A lone phenylalanine is the only aromatic residue in this site on the small ribosomal subunit protein uS5 of Clostridioides difficile. It belongs to a set of valine-rich strands, beside a helix that mixes nonpolar and charged side chains.

Target sequence: MLRRKPIDAGQLDLQEKVVEVRRVTKVVKGGRNFRFAALVVVGDENGHVGIGAGKAMEVPDAIKKAVEDAKKNLIVVPIVGTTIPHEVRGHFGAGNILIMPAVEGTGVIAGGPARAVLELAGLKDVRAKSLGSNNPRNMVNATIEGLNSLKTVEDIAKLRGKKVEELLG

Starting nanobody sequence: QVQLQESGGGLVQAGGSLRLSCAASERIESFILMGWYRQAPGKEREFVATIIDLGQILYADSVKGRFTISRDNAKNTVYLQMNSLKPEDTAVYYCAAFRILRNGSYLYWGQGTQVTVSS

Folding the sequences together gives this model.
């Protein structure tokens, strides 16, 4: 597993989508209670995307915490034209997702949680199919893991002993 | 500045219905969340219902099954349909909207509309 350098979220024009908010009941030492948990995706639609979670007494506060968490978890997604360079699988818990390149004009064809990740990453033509759990947390985490494992066109060219131009066309 | 304008409050008998409206001065798609809170005299403001990105809806346990939140993007309006009203639903109802911008997060409130449920 490769660890990534932190990405400076302050330099990016980030948007967010709230994937899920659920009610939670939690009694902790010191009397703090959390009533809500939020799961969010942030991204700049230009190759940077991340997910985060947060818990708080109020929904807006849970979302704020989740957004700050997501900013710490940004990844770089290699984009070729409007899609990804190659097919990948992502795994997280019981989550298992297949992410496939698609031709221009296809659109983003994915279940809601995975779609949010793919769109905020800036992908315009891609397919994703859940092969495992449809739990939103597992789906977005599996999608992130899959996207984080993508090799660039330059990486593929090196592995195959070709120039980038030969792969594109 | 975001402005939220509530309407539809009033006096109603127990068991009756009311529909609250909240018109926003901006496109409601720009908000991560819009929803309703209420405050009864002498009590803290409490969560009632929200509609969140991607269309997820949450209700307080005390109103689940009786209240329905919805939105009409074309009219920039969020609604709260309140059925089977009880005297304990008596409160000022506030519309709230929340969004995150590059320079910070913002929670906006309407002026409130009075709902009074007589027994």
């Amino acid at each position: 597993m490769l660890r990534r350098k932190p990405i400076d979220a302050g330099q990016l024009d980030l948007q967010e989508k709230v994937v899920e908010v659920r009610r939670v009941t939690k009694v902790v030492k010191g009397g703090r209670n959390f009533r809500f948990a939020a799961l969010v995706v942030v991204g700049d639609e230009n190759g940077h995307v991340g997910i985060g979670a947060g818990k708080a007494m109020e929904v807006p506060d849970a979302i704020k915490k989740a957004v700050e968490d997501a900013k710490k978890n940004l990844i770089v997604v290699p984009i070729v034209g409007t899609t990804i360079p190659h097919e990948v699988r992502g795994h997280f818990g019981a989550g298992n997702i297949l992410i496939m390149p698609a031709v221009e004009g296809t659109g983003v064809i994915a279940g809601g949680p995975a779609r949010a990740v793919l769109e905020l990453a800036g992908l315009k033509d891609v397919r994703a199919k859940s092969l495992g759990s449809n739990n939103p947390r597992n789906m977005v985490n599996a999608t992130i893991e899959g996207l984080n494992s993508l090799k660039t066109v330059e990486d593929i060219a090196k592995l195959r002993g070709k120039k980038v131009e030969e792969l594109l066309g | 500045q975001v402005q939220l304008q509530e309407s539809g409050g009033g006096l109603v008998q127990a068991g009756g219905s009311l529909r609250l409206s909240c018109a926003a001065s901006e496109r409601i798609e720009s908000f991560i969340l819009m929803g309703w809170y209420r405050q009864a005299p002498g009590k803290e403001r409490e969560f009632v219902a929200t509609i969140i990105d991607l269309g997820q809806i949450l209700y307080a346990d005390s109103v689940k099954g009786r209240f329905t939140i919805s939105r009409d993007n074309a009219k920039n309006t969020v609604y709260l349909q309140m059925n089977s009203l009880k005297p304990e639903d008596t409160a000022v109802y506030y519309c709230a909207a929340f969004r995150i911008l590059r320079n910070g997060s913002y929670l906006y409130w309407g002026q409130g509309t009075q709902v009074t449920v007589s027994s």

Numbering is sequential along each chain and follows no antibody scheme. The phenylalanine, target F36, meets binder framework residue F47. The binder's CDR2 loop lies along target V18 and V21, CDR3 covers the target helix from P60 to V67, and CDR1 spans strand and helix.

Nothing here has been assayed: all structures and effects on binding are model predictions. Each mutant is compared with the reference, the best design up to that point.

## Mutant 1: position 32

Given I to L at position 32, the mutant is expected to surpass the starting design in binding, and it becomes the reference. This CDR1 residue keeps target E16 and V18 but leaves I63. Elsewhere, binder L58 reaches target R22 and R23 and binder L107 reaches target P60, while binder D53 loses a hydrogen bond. The benefit may come from resettling the wider interface.

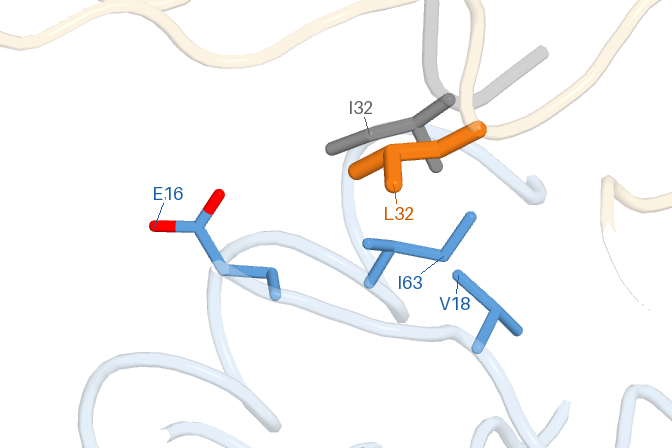
I to L at position 32, with the old side chain gray, the new one orange, and target E16, V18 and I63 blue. These views use one predicted model apiece and draw its polar contacts as dashes; the description keeps to bonds found in a majority of the models.

## Mutant 2: positions 52 and 100

It seems that I to M at position 52 with I to R at position 100 is highly unfavorable to predicted binding. In the reference, binder I52 rests against target V18, and binder I100 against target E16 and V67. The mutant cannot be placed reliably, so its contacts offer no explanation.

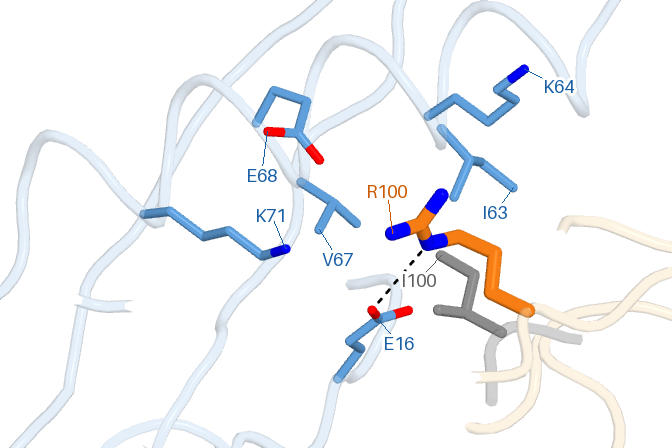
I to R at position 100, with target E16, I63, K64, V67, E68 and K71.

## Mutant 3: positions 56 and 102

With Q to L at position 56 and R to V at position 102, the binder is predicted to hold the target far less firmly. Binder L56 lies against target V18, V19 and E20 but cannot reproduce glutamine's hydrogen bond to the target V21 backbone. Binder position 102 loses a glancing contact with target D13, and binder I100 leaves target V67. Either mutation could be responsible.

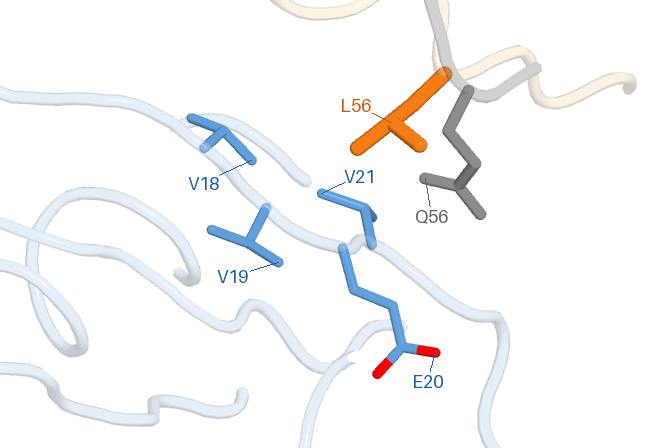
Q to L at position 56, with target V18 through V21.

## Mutant 4: position 54

Given L to I at position 54, the mutant is expected to fall short of the reference. This CDR2 residue now rests more fully against target V18 and V19, and hydrogen bonds appear elsewhere, but binder L58 leaves target R23 and F36. Branching nearer the backbone may shift the loop at a net cost.

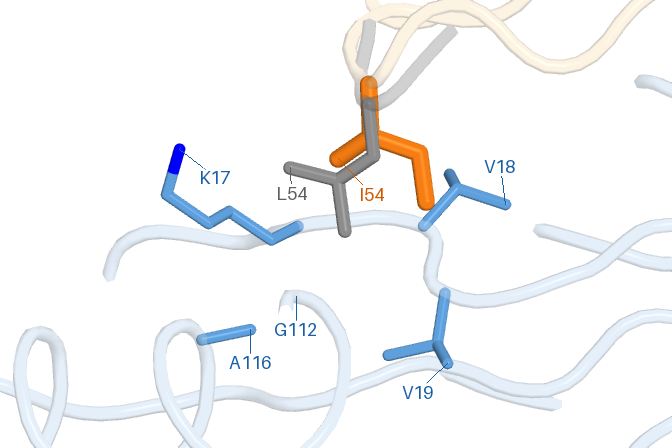
L to I at position 54, with target K17, V18, V19 and A116.

## Mutant 5: positions 53 and 104

D to N at position 53 with G to E at position 104 seems unfavorable to modelled binding. Binder N53 gains a hydrogen bond to the target V18 backbone, but binder F98 and S105 lose target K64. Binder E104 finds no lasting partner, and replacing a flexible glycine may disturb CDR3.

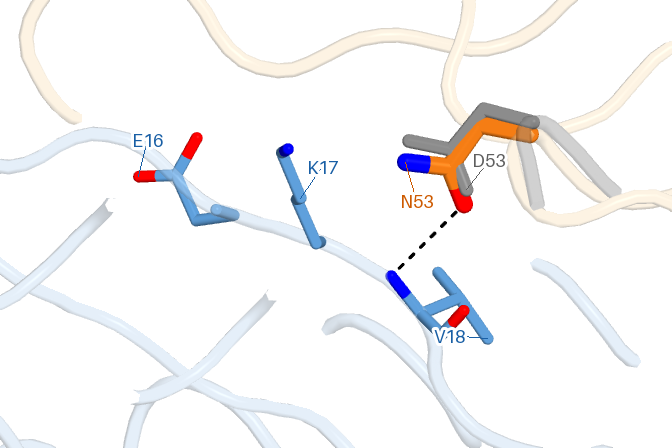
D to N at position 53, with target E16, K17 and V18.

## Mutant 6: position 98

With F to Q at position 98, the binder is predicted to hold the target about as firmly, and the reference stands. This CDR3 residue keeps target P60 and I63, loses K64, and forms a hydrogen bond to the P60 backbone. The polar bond may offset the missing ring.

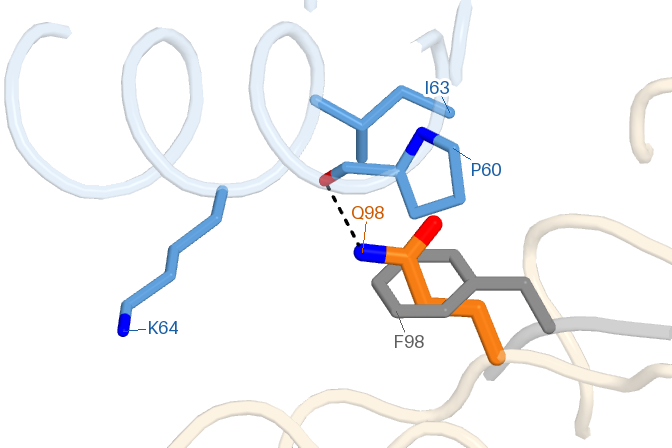
F to Q at position 98, with target P60, I63 and K64.

## Mutant 7: positions 53 and 56

Given D to V at position 53 and Q to W at position 56, the mutant is expected to fall far short of the reference. No dependable complex emerges. Both mutations put hydrophobic groups beside the target strand, where binder Q56 otherwise bonds to the target V21 backbone, so that backbone may be left without a partner.

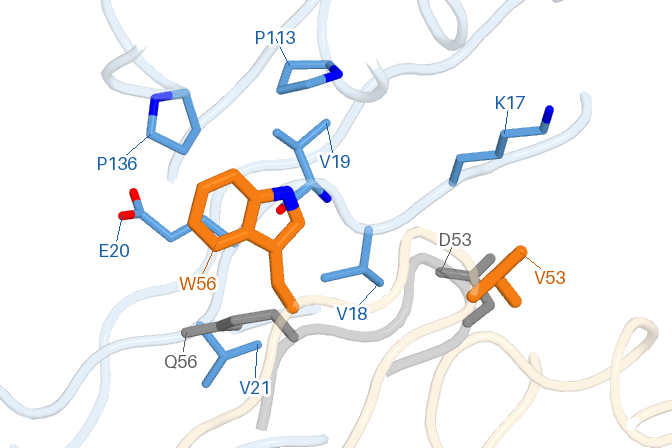
Q to W at position 56 and D to V at position 53, with target K17 through V21.

## Mutant 8: positions 33 and 98

It seems that L to F at position 33 with F to V at position 98 is very unfavorable to computed binding. Binder F33 in CDR1 adds target P60 to V59 and I63, while the smaller binder V98 gives up target I63 and K64. Binder Y37 gains target E58 and V59, but binder L32 and L58 lose contacts along the strand. Moving bulk between loops may tilt the binder.

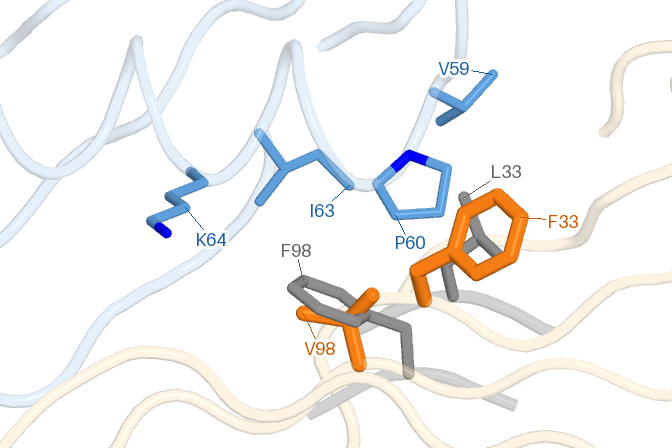
L to F at position 33 and F to V at position 98, with target V59, P60, I63 and K64.

## Mutant 9: positions 52 and 105

With I to F at position 52 and S to G at position 105, the binder is predicted to hold the target more firmly, and both mutations enter the reference. Where binder I52 meets only target V18, F52 spans target V18, V21 and V59. Binder D53 regains its bond to the target V18 backbone, while binder G105 merely grazes target K64. A ring bridging the valines of strand and helix is a plausible cause, though neither mutation is tested alone.

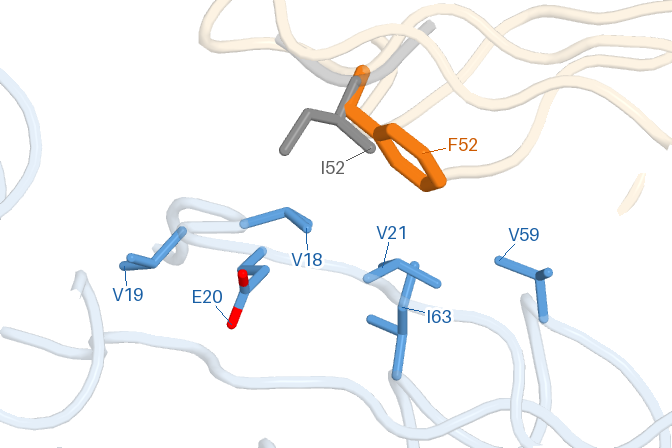
I to F at position 52, with target V18, V21, V59 and I63.

## Mutant 10: position 58

Given L to W at position 58, the mutant is expected to bind far more weakly than the reference. The tryptophan keeps target V21 and F36 and adds R22 and R23. However, binder F52 and D53 lose packing against target V18, and binder Q56 leaves target E20. The large ring may gain its contacts by prying the rest of CDR2 away.

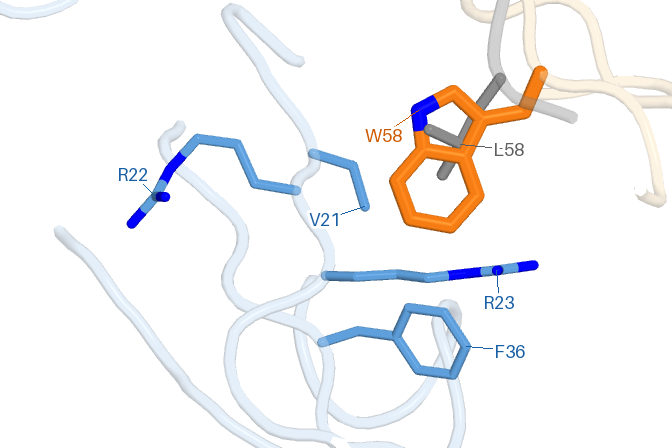
L to W at position 58, with target V21, R22, R23 and F36.

## Mutant 11: positions 53 and 103

D to N at position 53 with N to G at position 103 seems inconsequential for predicted binding, and the reference stands. Binder N53 keeps the bond to the target V18 backbone and adds the E16 backbone, consistent with an amide's ability to donate hydrogen bonds. Binder R102 loses its salt bridge to target D13, perhaps cancelling the gain. Binder position 103 has no stable partner in either form.

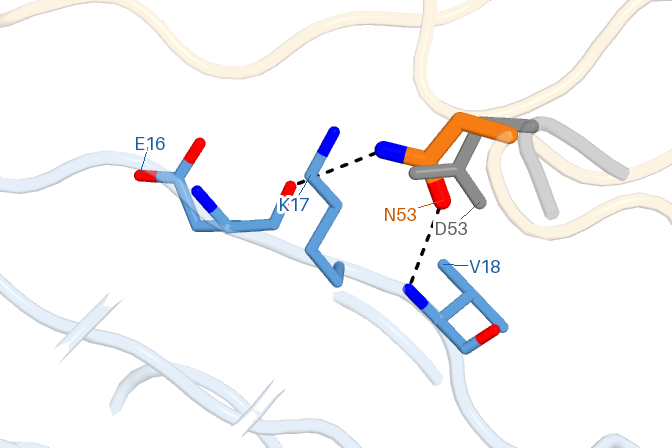
D to N at position 53, with target E16, K17 and V18.

## Mutant 12: positions 53, 56, 98 and 100

With D to F at position 53, Q to H at position 56, F to W at position 98 and I to M at position 100, the binder is predicted to hold the target much less firmly. The mutations replace the side chains bonded to the target V18 and V21 backbone and alter those covering the helix. The resulting placement is too uncertain to assign blame.

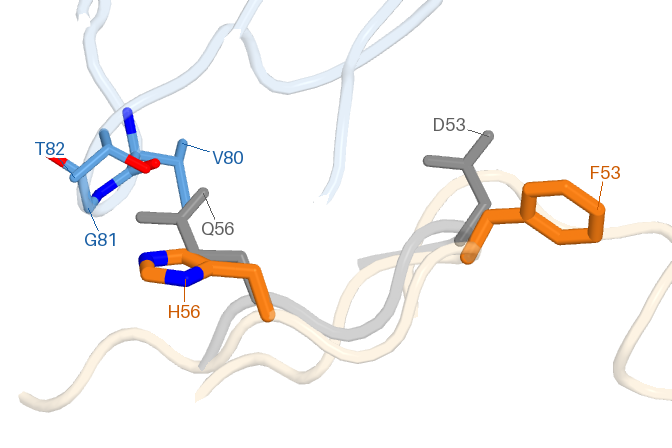
Q to H at position 56 and D to F at position 53, with the old binder laid onto the new pose beside target V80, G81 and T82.

## Mutant 13: position 100

Given I to H at position 100, the mutant is expected to fall far below the reference in binding. Histidine forms a hydrogen bond to target E16 but loses isoleucine's contact with target V67. Binder D53 also lets go of target V18, and binder R102 of target D13. A polar bond apparently cannot replace the aliphatic fit against the helix.

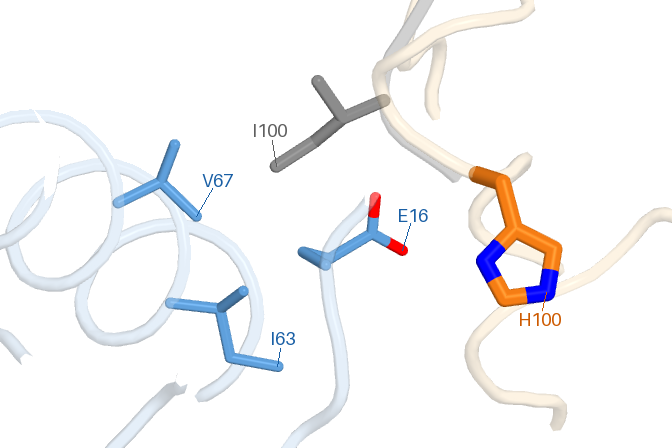
I to H at position 100, with target E16, I63 and V67.

## Mutant 14: position 54

It seems that L to N at position 54 is unfavorable to modelled binding. Leucine's packing against target K17 and V18 gives way to hydrogen bonds with the V18 and V19 backbone, while CDR3 loses contacts with target K64 and V67. Since isoleucine also fares worse here, leucine's shape probably matters along with its nonpolar character.

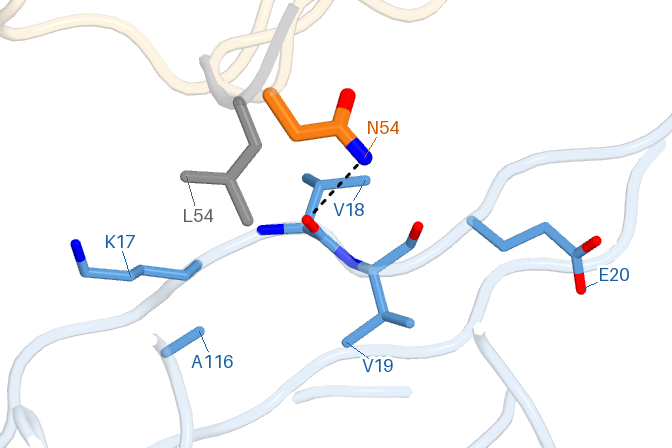
L to N at position 54, with target K17 through E20 and A116.

## Mutant 15: positions 52, 58, 100 and 102

With F to Y at position 52, L to E at position 58, I to Y at position 100 and R to T at position 102, the binder is predicted to hold the target far less firmly. It finds no trustworthy orientation. The mutations add polarity to side chains that cover target valines and F36 and remove the salt bridge to target D13, any of which could be costly.

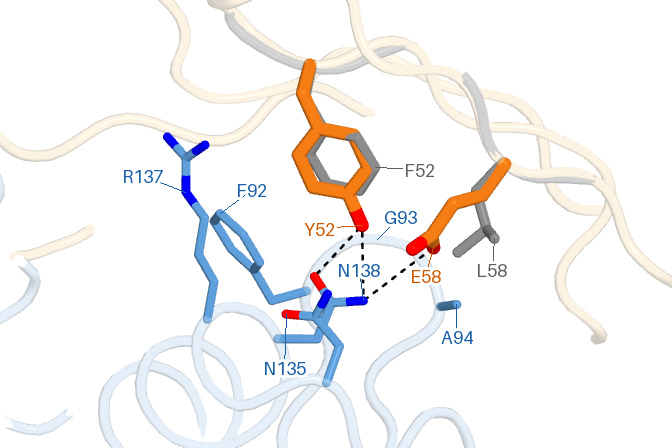
F to Y at position 52 and L to E at position 58, with the old binder laid onto the new pose beside target F92, N135, R137 and N138.

## Mutant 16: position 58

Given L to Y at position 58, the mutant is expected to fall far short of the reference. Leucine fits against target V21 and F36, whereas tyrosine yields no reliable complex. Together with the tryptophan result, this suggests too little room for a large ring.

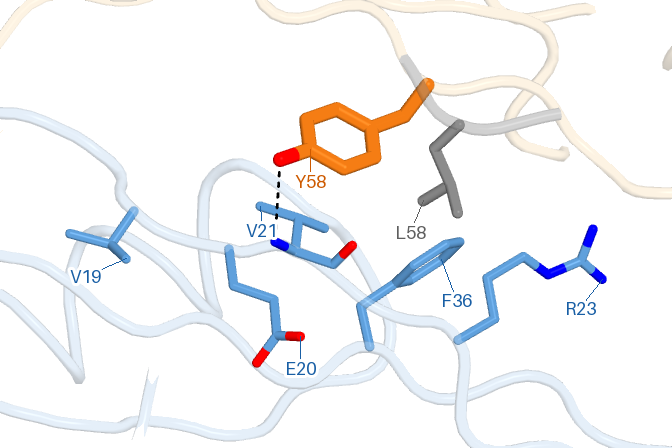
L to Y at position 58, with target V21, R23 and F36.

## Mutant 17: positions 53, 56, 101 and 103

Together, D to N at position 53, Q to N at position 56, L to I at position 101 and N to G at position 103 seem slightly favorable to predicted binding, and all enter the reference. Binder N53 again bonds to the target E16 and V18 backbone, and the shorter amide at binder position 56 trades the target V21 backbone for that of V18 and V19. Binder I101 has no lasting contact, and binder G103 only brushes the helix. Comparison with mutant 11 points to position 56 or 101, with the contacts suggesting 56.

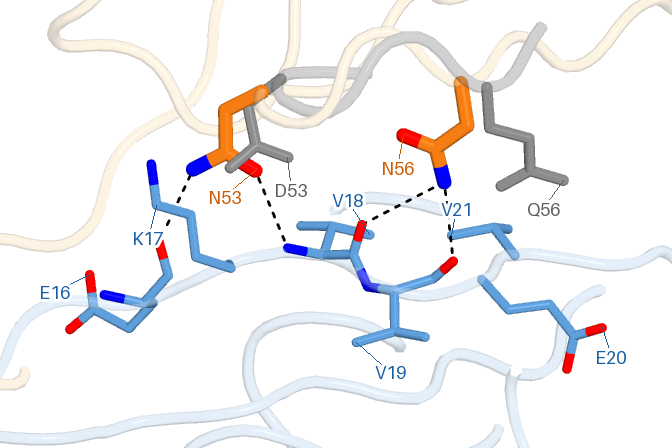
D to N at position 53 and Q to N at position 56, with target E16 through V21.

## Mutant 18: positions 58 and 107

With L to W at position 58 and L to M at position 107, the binder is predicted to hold the target much less firmly. Binder W58 adds target R23 and V59, but binder F47 loses target F36, and binder M107 only skims target P60, where leucine sits snugly. Crowding at position 58 would fit mutant 10, though methionine may contribute.

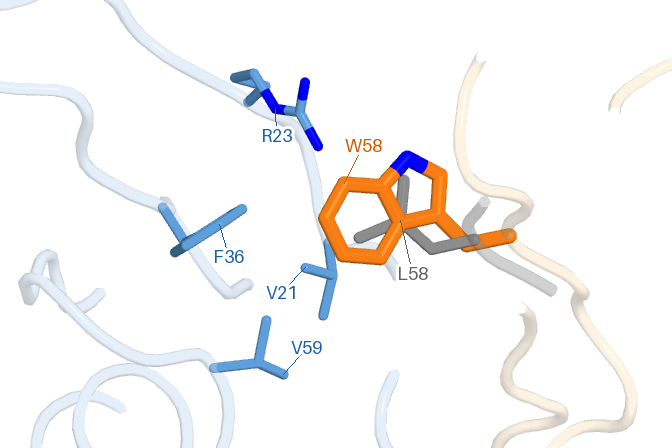
L to W at position 58, with target V21, R23, F36 and V59.

## Mutant 19: positions 101 and 105

Given I to L at position 101 and G to S at position 105, the mutant is expected to roughly equal the reference, which stays unchanged. Binder L101 has no stable partner. Binder S105 forms a hydrogen bond to target K64, which binder F98 and I100 now also touch. These additions bring no clear benefit, perhaps because water already serves the lysine well.

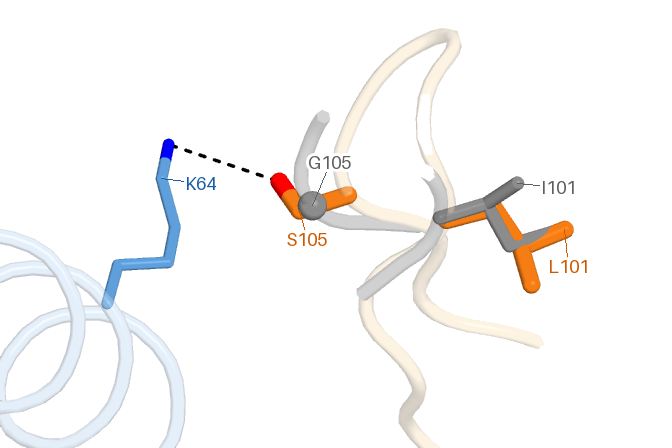
G to S at position 105 and I to L at position 101, with target K64.

## What the target asks of a binder

The best design overall is mutant 17, which carries L32, F52, N53, N56, I101, G103 and G105. It is predicted to bind far better than the starting nanobody, and its interface is modelled with confidence.

Final sequence: QVQLQESGGGLVQAGGSLRLSCAASERIESFLLMGWYRQAPGKEREFVATIFNLGNILYADSVKGRFTISRDNAKNTVYLQMNSLKPEDTAVYYCAAFRIIRGGGYLYWGQGTQVTVSS

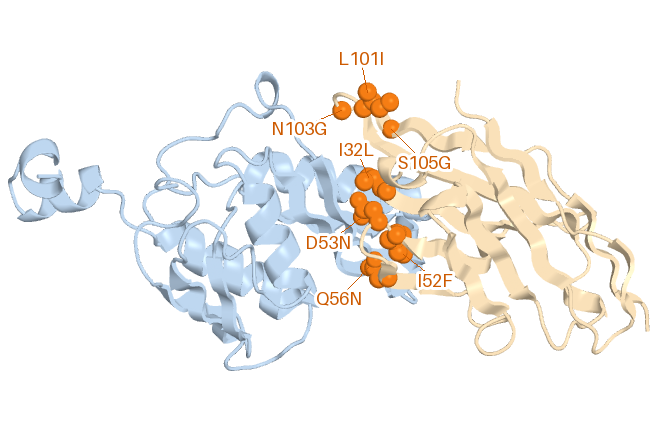
The whole final complex, with the target pale blue, the binder pale orange, and side chains that differ from the start as orange spheres.

The predictions favor well-fitted nonpolar side chains across strand and helix. These include a phenylalanine at binder position 52 bridging target V18, V21, V59 and I63, a leucine at 58 against target V21 and F36, and an isoleucine at 100 against target V67. Leucine is preferred to isoleucine at binder positions 32 and 54. Binder F47 covers target F36, while binder F98 and L107 meet target P60, with glutamine tolerated at 98.

Along the backbone of target E16 to V19, the predictions lean slightly toward small amides at binder positions 53 and 56, although these are tested only in combination. They disfavor large rings at binder position 58, histidine at 100, asparagine at 54, and the combinations that make 53 or 56 hydrophobic. Above all, they weigh against gaining local contacts at the expense of the fit of neighboring residues.